Researcher: The target is a DUF6438 domain-containing protein from unclassified Fulvivirgaceae.

Target sequence: MRKTNLLIILISILISCRATKEEIDSDVVISMQKTNCLGNCPVYTIDIYESGLVILDGKENIDKLGEFKIKLSKNELKRLIDLFNAHDFFSFEEKYISNMTDLPTTYLYFADDNRRKRVMDYDGAPESLKKLESEVAKLIQIPNWKKVKRGS

Starting binder: QEEQRRRLERQMEQLLREAEEHQRQRRQGQQQQQQQQPLPFSDEEVERVLREAARLDHQMRNEAQWIKHNLKRIYRAQDREFPDLDDLQ

Structure prediction before any mutation:
Amino acid sequence: MRKTNLLIILISILISCRATKEEIDSDVVISMQKTNCLGNCPVYTIDIYESGLVILDGKENIDKLGEFKIKLSKNELKRLIDLFNAHDFFSFEEKYISNMTDLPTTYLYFADDNRRKRVMDYDGAPESLKKLESEVAKLIQIPNWKKVKRGS
Amino acid sequence: QEEQRRRLERQMEQLLREAEEHQRQRRQGQQQQQQQQPLPFSDEEVERVLREAARLDHQMRNEAQWIKHNLKRIYRAQDREFPDLDDLQ
């Protein structure tokens, strides 16, 4: 009985670890990073995987500090991907910069089967790019995020 | 970004060289009690160069954090231990 219970526990731990690894082993399709500024800007990264897994890593000035995860439905993920395509993401400049100081930087990444691109948005980006950034940021507010325990 | 960084480094070096030459001339005039000459650059020029340097430094730190984040994600996906880089600034 104790040996059987120990075996079930060990198998459950191995299965859980492998399932998590397989979800994060899929490709990242969308990623956004927000950096610090002179004020109280939120600092975080959101990674969205082809599997629908989303990892939020909150660093500063955000209610969710540390690592959180949630799973998007296939329809929710498709909607975001369709939005990036509708805004012609691959046609943006690689960088939007200015001589202003003390602004945060937003890095936005998108990949499809053939192309991948990262856009650096410091200042002066078009409204269509700002819309994509806003739609990704809205994911932070959806319910049922789960804390990821990693010992950091 | 590389060419922008190199241009800024030359501007900072130029400001320092001008300040050092001014200081040498002042020391020579100190024994002759000459009036102090104005610096060959304005406070506004100094401020502009130092603000641009701070902005570029901040930008490079952001780039490093992007690289670090994505490498950590990839290492984790491969069951690799990521190097301990606690002192990245």

Modeller: Every structure and binding outcome here is a computational prediction, not a measurement.

Researcher: Do Gln59→Met, Ala77→Met and Asp79→Glu make the binder stickier?

Modeller: No, it is predicted to be less sticky. Gln59 rests against the target's Met120, while Ala77 and Asp79 graze the area around its Lys21. The variant cannot be placed reliably, so the cause is unclear.

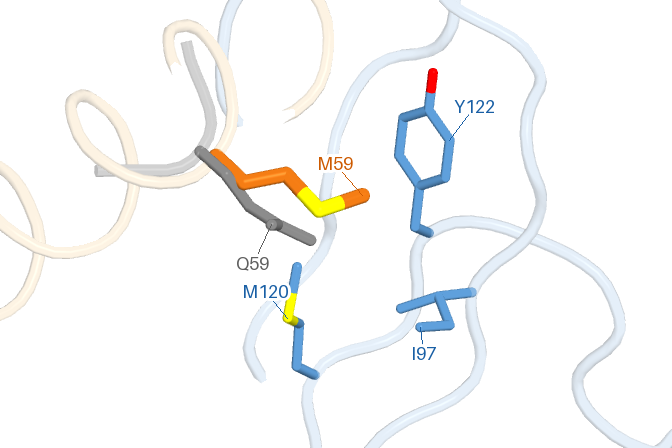
Gln59→Met near the target's Ile97, Met120 and Tyr122, with the old side chain gray, the new orange and target residues blue. Dashes in these pictures mark polar contacts in a single prediction; the description keeps to bonds found in a majority of the models.

Researcher: What is the outcome of Arg55→His, Gln59→Glu and Asp79→Glu?

Modeller: A large predicted improvement, making this the incumbent. Glu59 keeps the target's Met120 contact and adds a salt bridge to its Lys95, Glu79 pairs with its Lys21, and His55 makes no lasting contact. The binder's first helix also engages the target's Asp25. Matching acids to lysines plausibly helps.

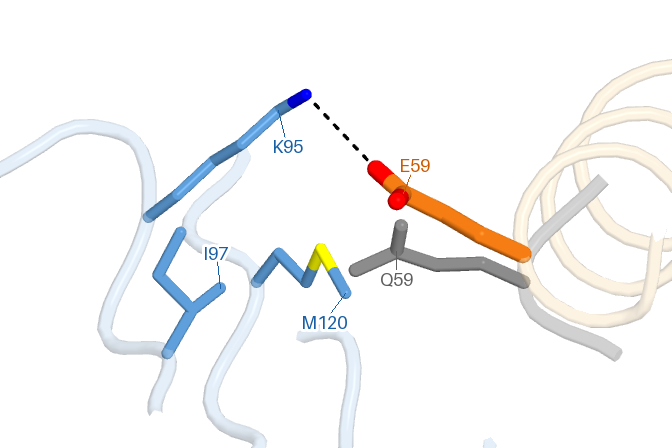
Gln59→Glu near the target's Lys95, Ile97 and Met120.

Researcher: Is the variant with Glu59→Gln and Glu79→Asp a poorer binder than the incumbent?

Modeller: Yes, far poorer in the prediction. Both lysine bridges go, along with the first helix's bonds to the target's Asp25. Only His55 remains from the previous round, so it alone does not appear to explain that gain.

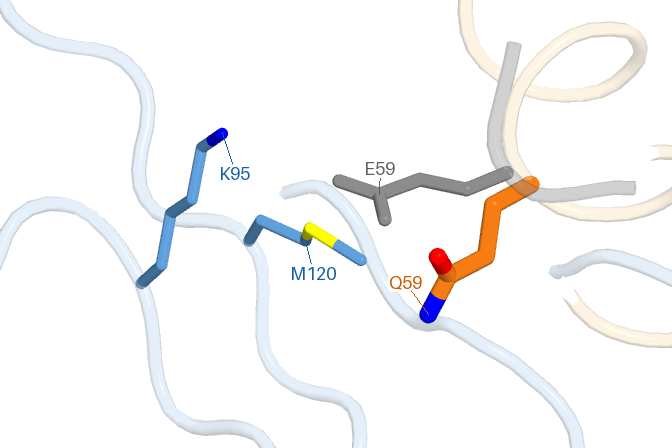
Glu59→Gln near the target's Lys95 and Met120.

Researcher: Do Gln23→His, Arg24→Glu and Arg27→Pro add stickiness?

Modeller: No, predicted stickiness falls. Glu24 gains a bridge to the target's Arg116, but His23 loses the hydrogen bond to its Asp25, and Pro27 gives up arginine's hold on its Asp25 and Asp27. Proline may also disturb the first helix.

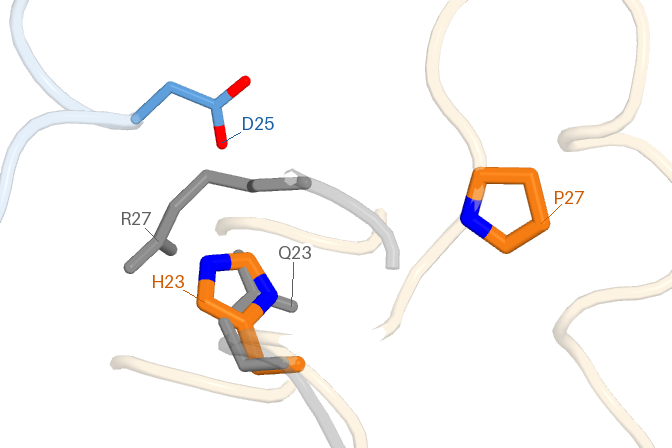
Arg27→Pro and Gln23→His near the target's Asp25, with the old binder overlaid on the new pose.

Researcher: What comes of Glu59→Asp, Glu63→Asp and Trp66→Phe?

Modeller: A large predicted reduction, with no dependable binding arrangement. In the incumbent, the glutamates reach the target's Lys95 and Arg118, and Trp66 lies against its Gln33, Tyr107, Tyr109 and Arg118. A smaller ring may cover that surface poorly, though all three side chains shrink together.

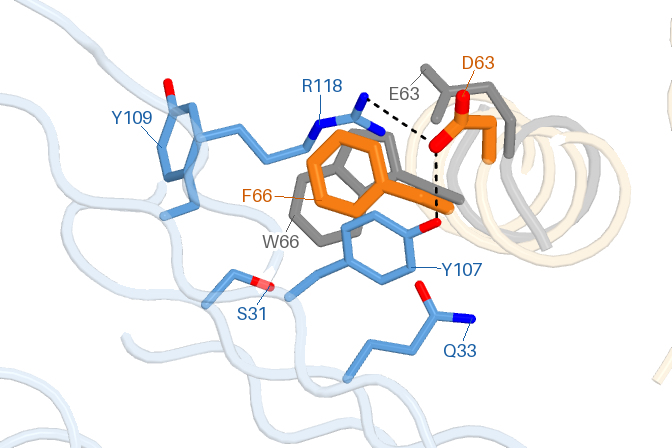
Trp66→Phe and Glu63→Asp near the target's Ser31, Gln33, Tyr107, Tyr109 and Arg118.

Researcher: Do Arg73→Trp and Gln89→Asn give a poorer binder?

Modeller: Yes, a much poorer one is predicted, and its placement is uncertain. Arg73 lies along the target's Val28 and Tyr49, whereas Gln89 only brushes its Lys59. A rigid ring may not fit where the flexible arginine does.

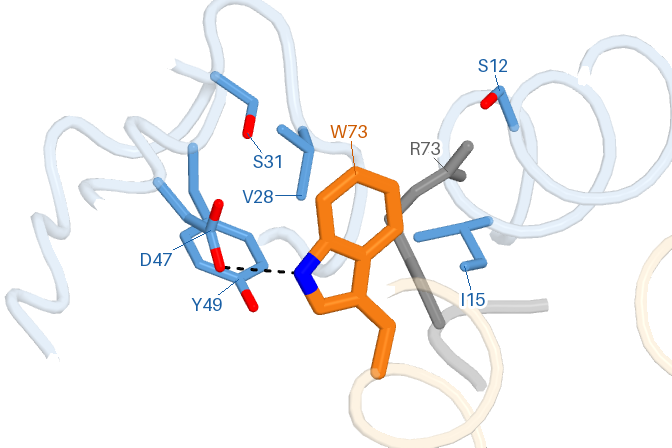
Arg73→Trp near the target's Val28, Ser31, Asp47 and Tyr49.

Researcher: Is it stickier with Glu9→Gln, Glu20→Gln and Glu63→Asp?

Modeller: No, less sticky as modelled. Asp63 keeps the bridge to the target's Arg118, while the glutamines lose faint contacts with its Lys95 and Arg116. Removing negative charge near these basic residues may matter, but the contacts explain little.

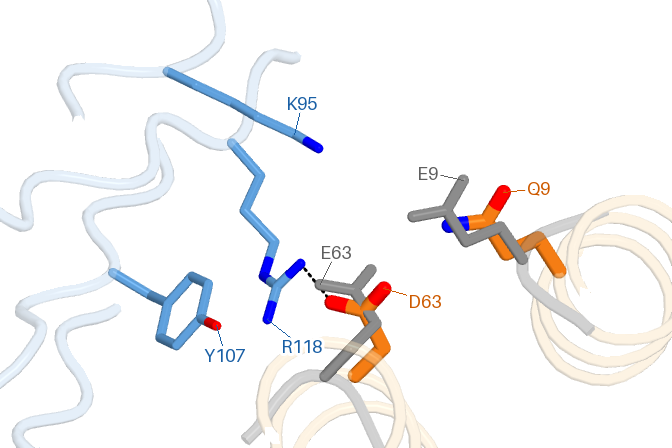
Glu63→Asp and Glu9→Gln near the target's Lys95, Tyr107 and Arg118.

Researcher: What follows from Arg24→Glu, Asn62→Tyr and His69→Lys?

Modeller: A large reduction in predicted binding, without a trustworthy pose. Arg24 has no regular partner, but Asn62 sits against the target's Thr35 and Tyr107, and His69 touches its Thr45 and hydrogen-bonds to its Asp47. Lysine might not reproduce that ring's fit, though no substitution is isolated.

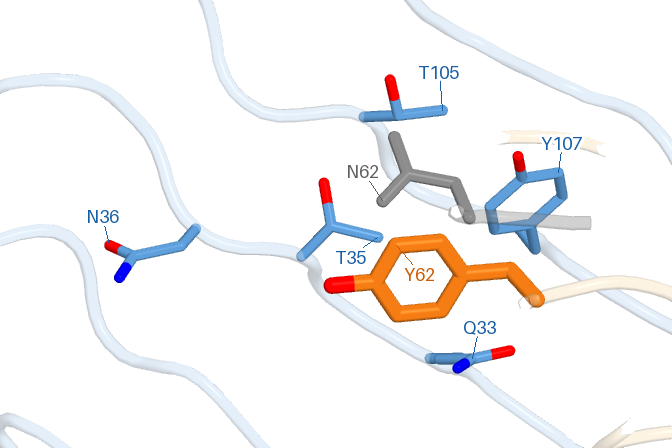
Asn62→Tyr near the target's Gln33, Thr35, Asn36, Thr105 and Tyr107.

Researcher: Is the Gln23→Asn and Asn70→Gln variant poorer?

Modeller: No, it is predicted to bind better and becomes the incumbent. The shorter Asn23 loses a hydrogen bond to the target's Asp25, while the longer Gln70 just reaches its Ser31. Glu63 now hydrogen-bonds to the target's Tyr107, and Trp66 gains a backbone hydrogen bond with its Gln33, suggesting that the third helix seats better.

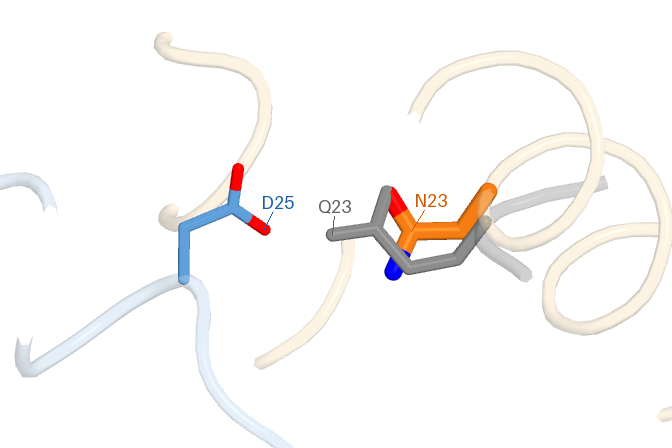
Gln23→Asn near the target's Asp25.

Researcher: Do Arg26→Lys, Arg27→Lys and Glu59→Asp make it stickier?

Modeller: No, about equally sticky by prediction, so the incumbent stays. Lys27 still pairs with the target's Asp27, but Lys26 loses the bridge to its Asp25 and sits near its like-charged Lys21. The bridges from Glu59 and Glu79 also go, so these seem dispensable here.

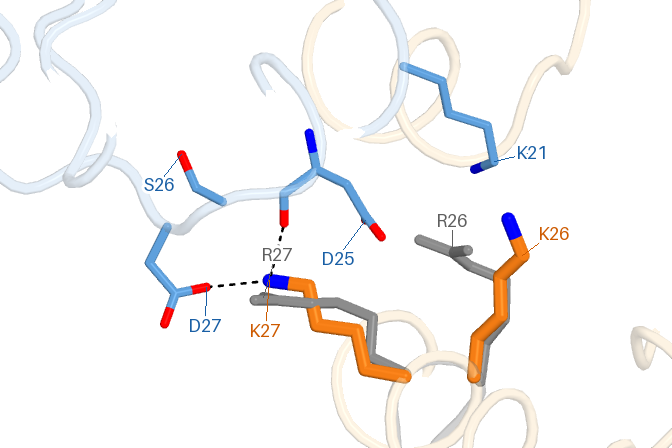
Arg27→Lys and Arg26→Lys near the target's Lys21, Asp25, Ser26 and Asp27.

Researcher: What is the outcome of Glu20→Leu, Glu59→Asp and Gln65→Glu?

Modeller: No meaningful predicted shift. Leu20 cannot bridge to the target's Arg116, Asp59 falls short of its Lys95 and Met120, and position 65 still skims its Gln33. Again, outlying salt bridges look expendable.

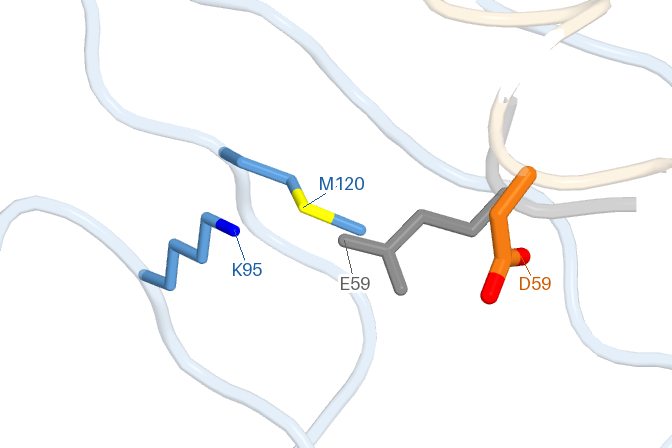
Glu59→Asp near the target's Lys95 and Met120.

Researcher: Do Glu20→Trp and Asn62→Trp leave a poorer binder?

Modeller: No, an equivalent one is predicted. Trp20 trades the target's Arg116 for its Tyr109. Trp62 keeps asparagine's contacts with the target's Thr35 and Tyr107, adding Gln33 but dropping a hydrogen bond to Thr105. The binder shifts and Glu63 loses its partners, so gains may offset losses.

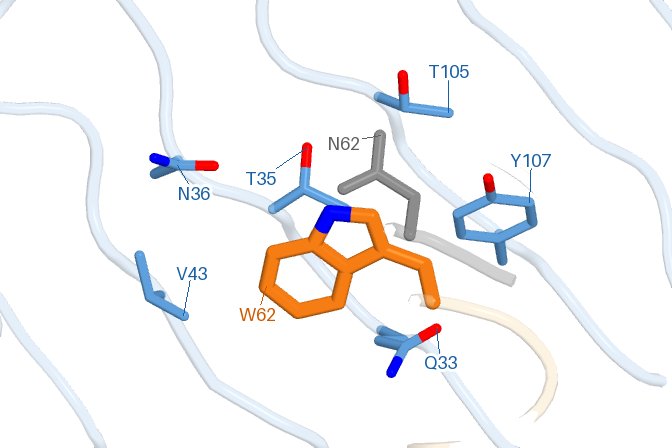
Asn62→Trp near the target's Gln33, Thr35, Asn36, Thr105 and Tyr107.

Researcher: Is it stickier with Arg27→Glu, Glu63→Gln and Arg73→Gln?

Modeller: No, far less sticky in the prediction, with no convincing placement. Glu27 would face the target's acidic Asp25 and Asp27, Gln63 lacks the charge to bridge its Arg118, and Gln73 offers less side chain to its Val28 and Tyr49. Any of these could contribute.

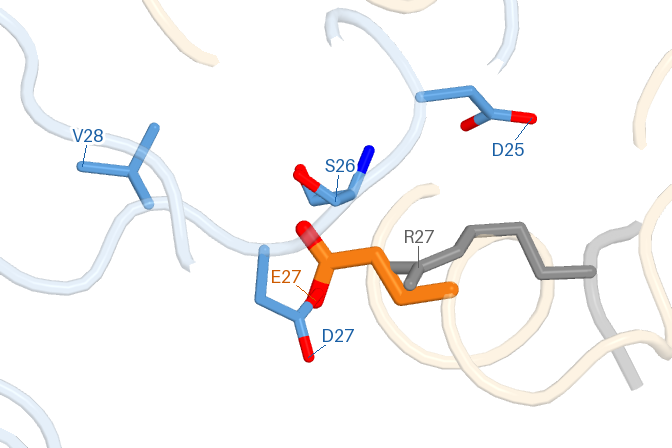
Arg27→Glu near the target's Asp25, Ser26, Asp27 and Val28, with the variant overlaid on the earlier pose.

Researcher: What results from Asn62→Leu, Glu63→Leu and Ala77→Phe?

Modeller: A predicted reduction. Leu62 retains only the target's Tyr107, and Leu63 touches its Arg118 without glutamate's polar bonds. Phe77 adds contact with the target's Ile24, but the binder moves and Trp66 leaves the target's Gln33 and Tyr107. Hydrophobic contact apparently fails to replace the polar network.

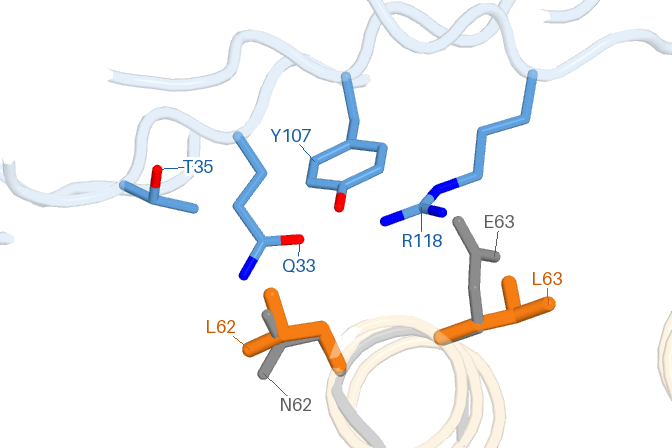
Asn62→Leu and Glu63→Leu near the target's Gln33, Thr35, Tyr107 and Arg118, with the old binder overlaid on the new pose.

Researcher: Is the variant with Ile67→Thr, Lys72→Arg and Glu79→Asp poorer?

Modeller: No, it is modelled as better and becomes the incumbent. Unlike the lysine, Arg72 bridges to the target's Asp57, despite nearing its positive Arg150. Asp79 keeps the bridge to the target's Lys21, and position 67 has no steady contact either way. The new bridge may help, but it is not isolated.

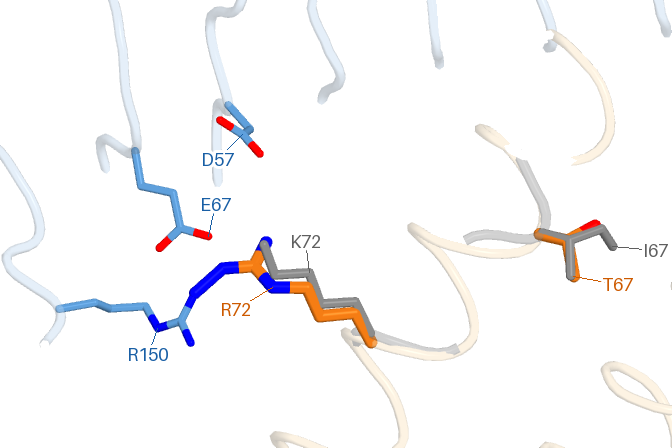
Lys72→Arg and Ile67→Thr, with the target's Asp57, Glu67 and Arg150.

Researcher: Do Glu9→Tyr, Glu20→Gln and Gln65→Trp increase stickiness?

Modeller: No, predicted stickiness drops sharply. Tyr9 grazes the target's Arg118 instead of Lys95, Gln20 hydrogen-bonds to its Arg116, and Trp65 presses on its Gln33, which glutamine only skims. However, Asn62 loses the target's Thr35 and Glu63 loses its Tyr107, so added bulk may unseat the helix.

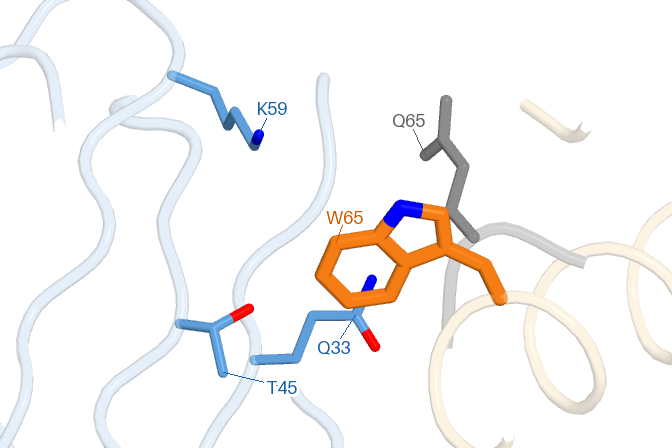
Gln65→Trp near the target's Gln33, Thr45 and Lys59.

Researcher: What is the outcome of His58→Pro and Arg72→Lys?

Modeller: No meaningful shift is predicted. Pro58 loses a light touch on the target's Asn36, and Lys72 loses both the bridge to its Asp57 and the closeness to its Arg150. That weakens the case for crediting Arg72 alone with the earlier gain.

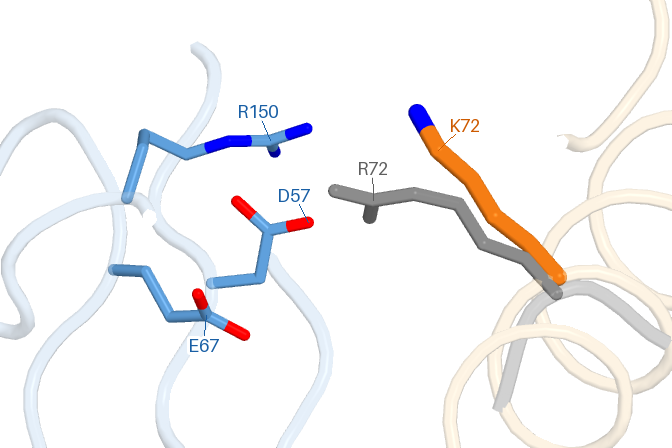
Arg72→Lys near the target's Asp57, Glu67 and Arg150.

Researcher: Do Asn23→Glu, Gln36→Gly and Gln65→Trp give a poorer binder?

Modeller: Yes, far poorer as predicted. Glu23 loses a faint contact with the target's similarly charged Asp25, and position 36 remains without a partner. In a different pose, Trp65 meets the target's Val28, Ser31, Asp47 and Tyr109 rather than Gln33. Both Trp65 variants fare badly, suggesting that its bulk disrupts the fit.

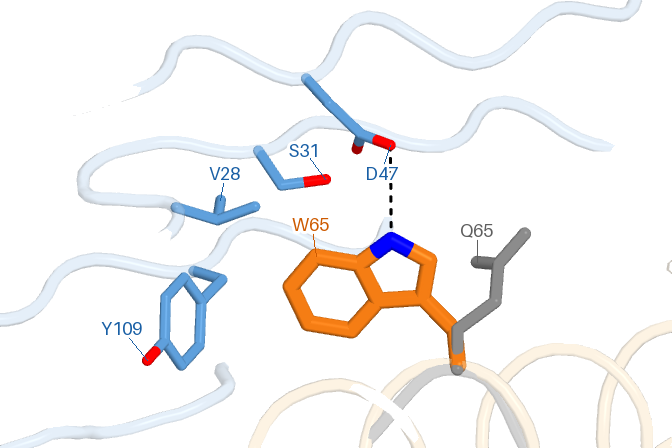
Gln65→Trp near the target's Val28, Ser31, Asp47 and Tyr109, with the old binder overlaid on the new pose.

Researcher: Which design is best overall?

Modeller: The incumbent from round 15, predicted to bind far better than the start, with a confidently modelled interface. It carries Gln23→Asn, Arg55→His, Gln59→Glu, Ile67→Thr, Asn70→Gln and Lys72→Arg.

Final binder: QEEQRRRLERQMEQLLREAEEHNRQRRQGQQQQQQQQPLPFSDEEVERVLREAAHLDHEMRNEAQWTKHQLRRIYRAQDREFPDLDDLQ

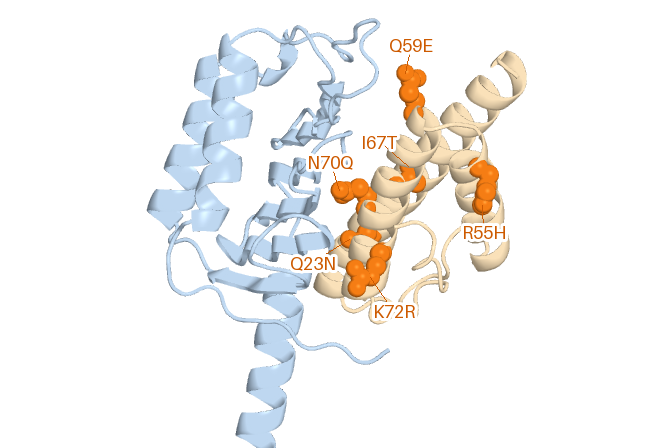
The final complex, with the target pale blue, the binder pale orange and side chains that differ from the start as orange spheres.

Researcher: What does this target want from a binder?

Modeller: The predictions favor a helix lying across its strands, centered on a large aromatic, Trp66, against the target's Ser31, Gln33, Tyr107, Tyr109 and Arg118. Around it, they favor an acid at 63 for the target's Tyr107 and Arg118, His69 for its Thr45 and Asp47, Gln70 for its Ser31, and the long Arg73 over its Val28 and Tyr49. Asn62 suits the target's Thr35 and Tyr107, though one tryptophan variant is tolerated.

At the edges, they favor positive residues at 26 and 27 facing the target's Asp25 and Asp27, Arg76 for its Glu67, and an acid at 79 for its Lys21. The bridges from binder positions 20, 59 and 72 appear optional.

Since substitutions come in groups, the cautions are inferences: avoid proline or an acid at 27, tryptophan at 65, a smaller ring at 66, leucines at 62 and 63, and replacing His69 or Arg73.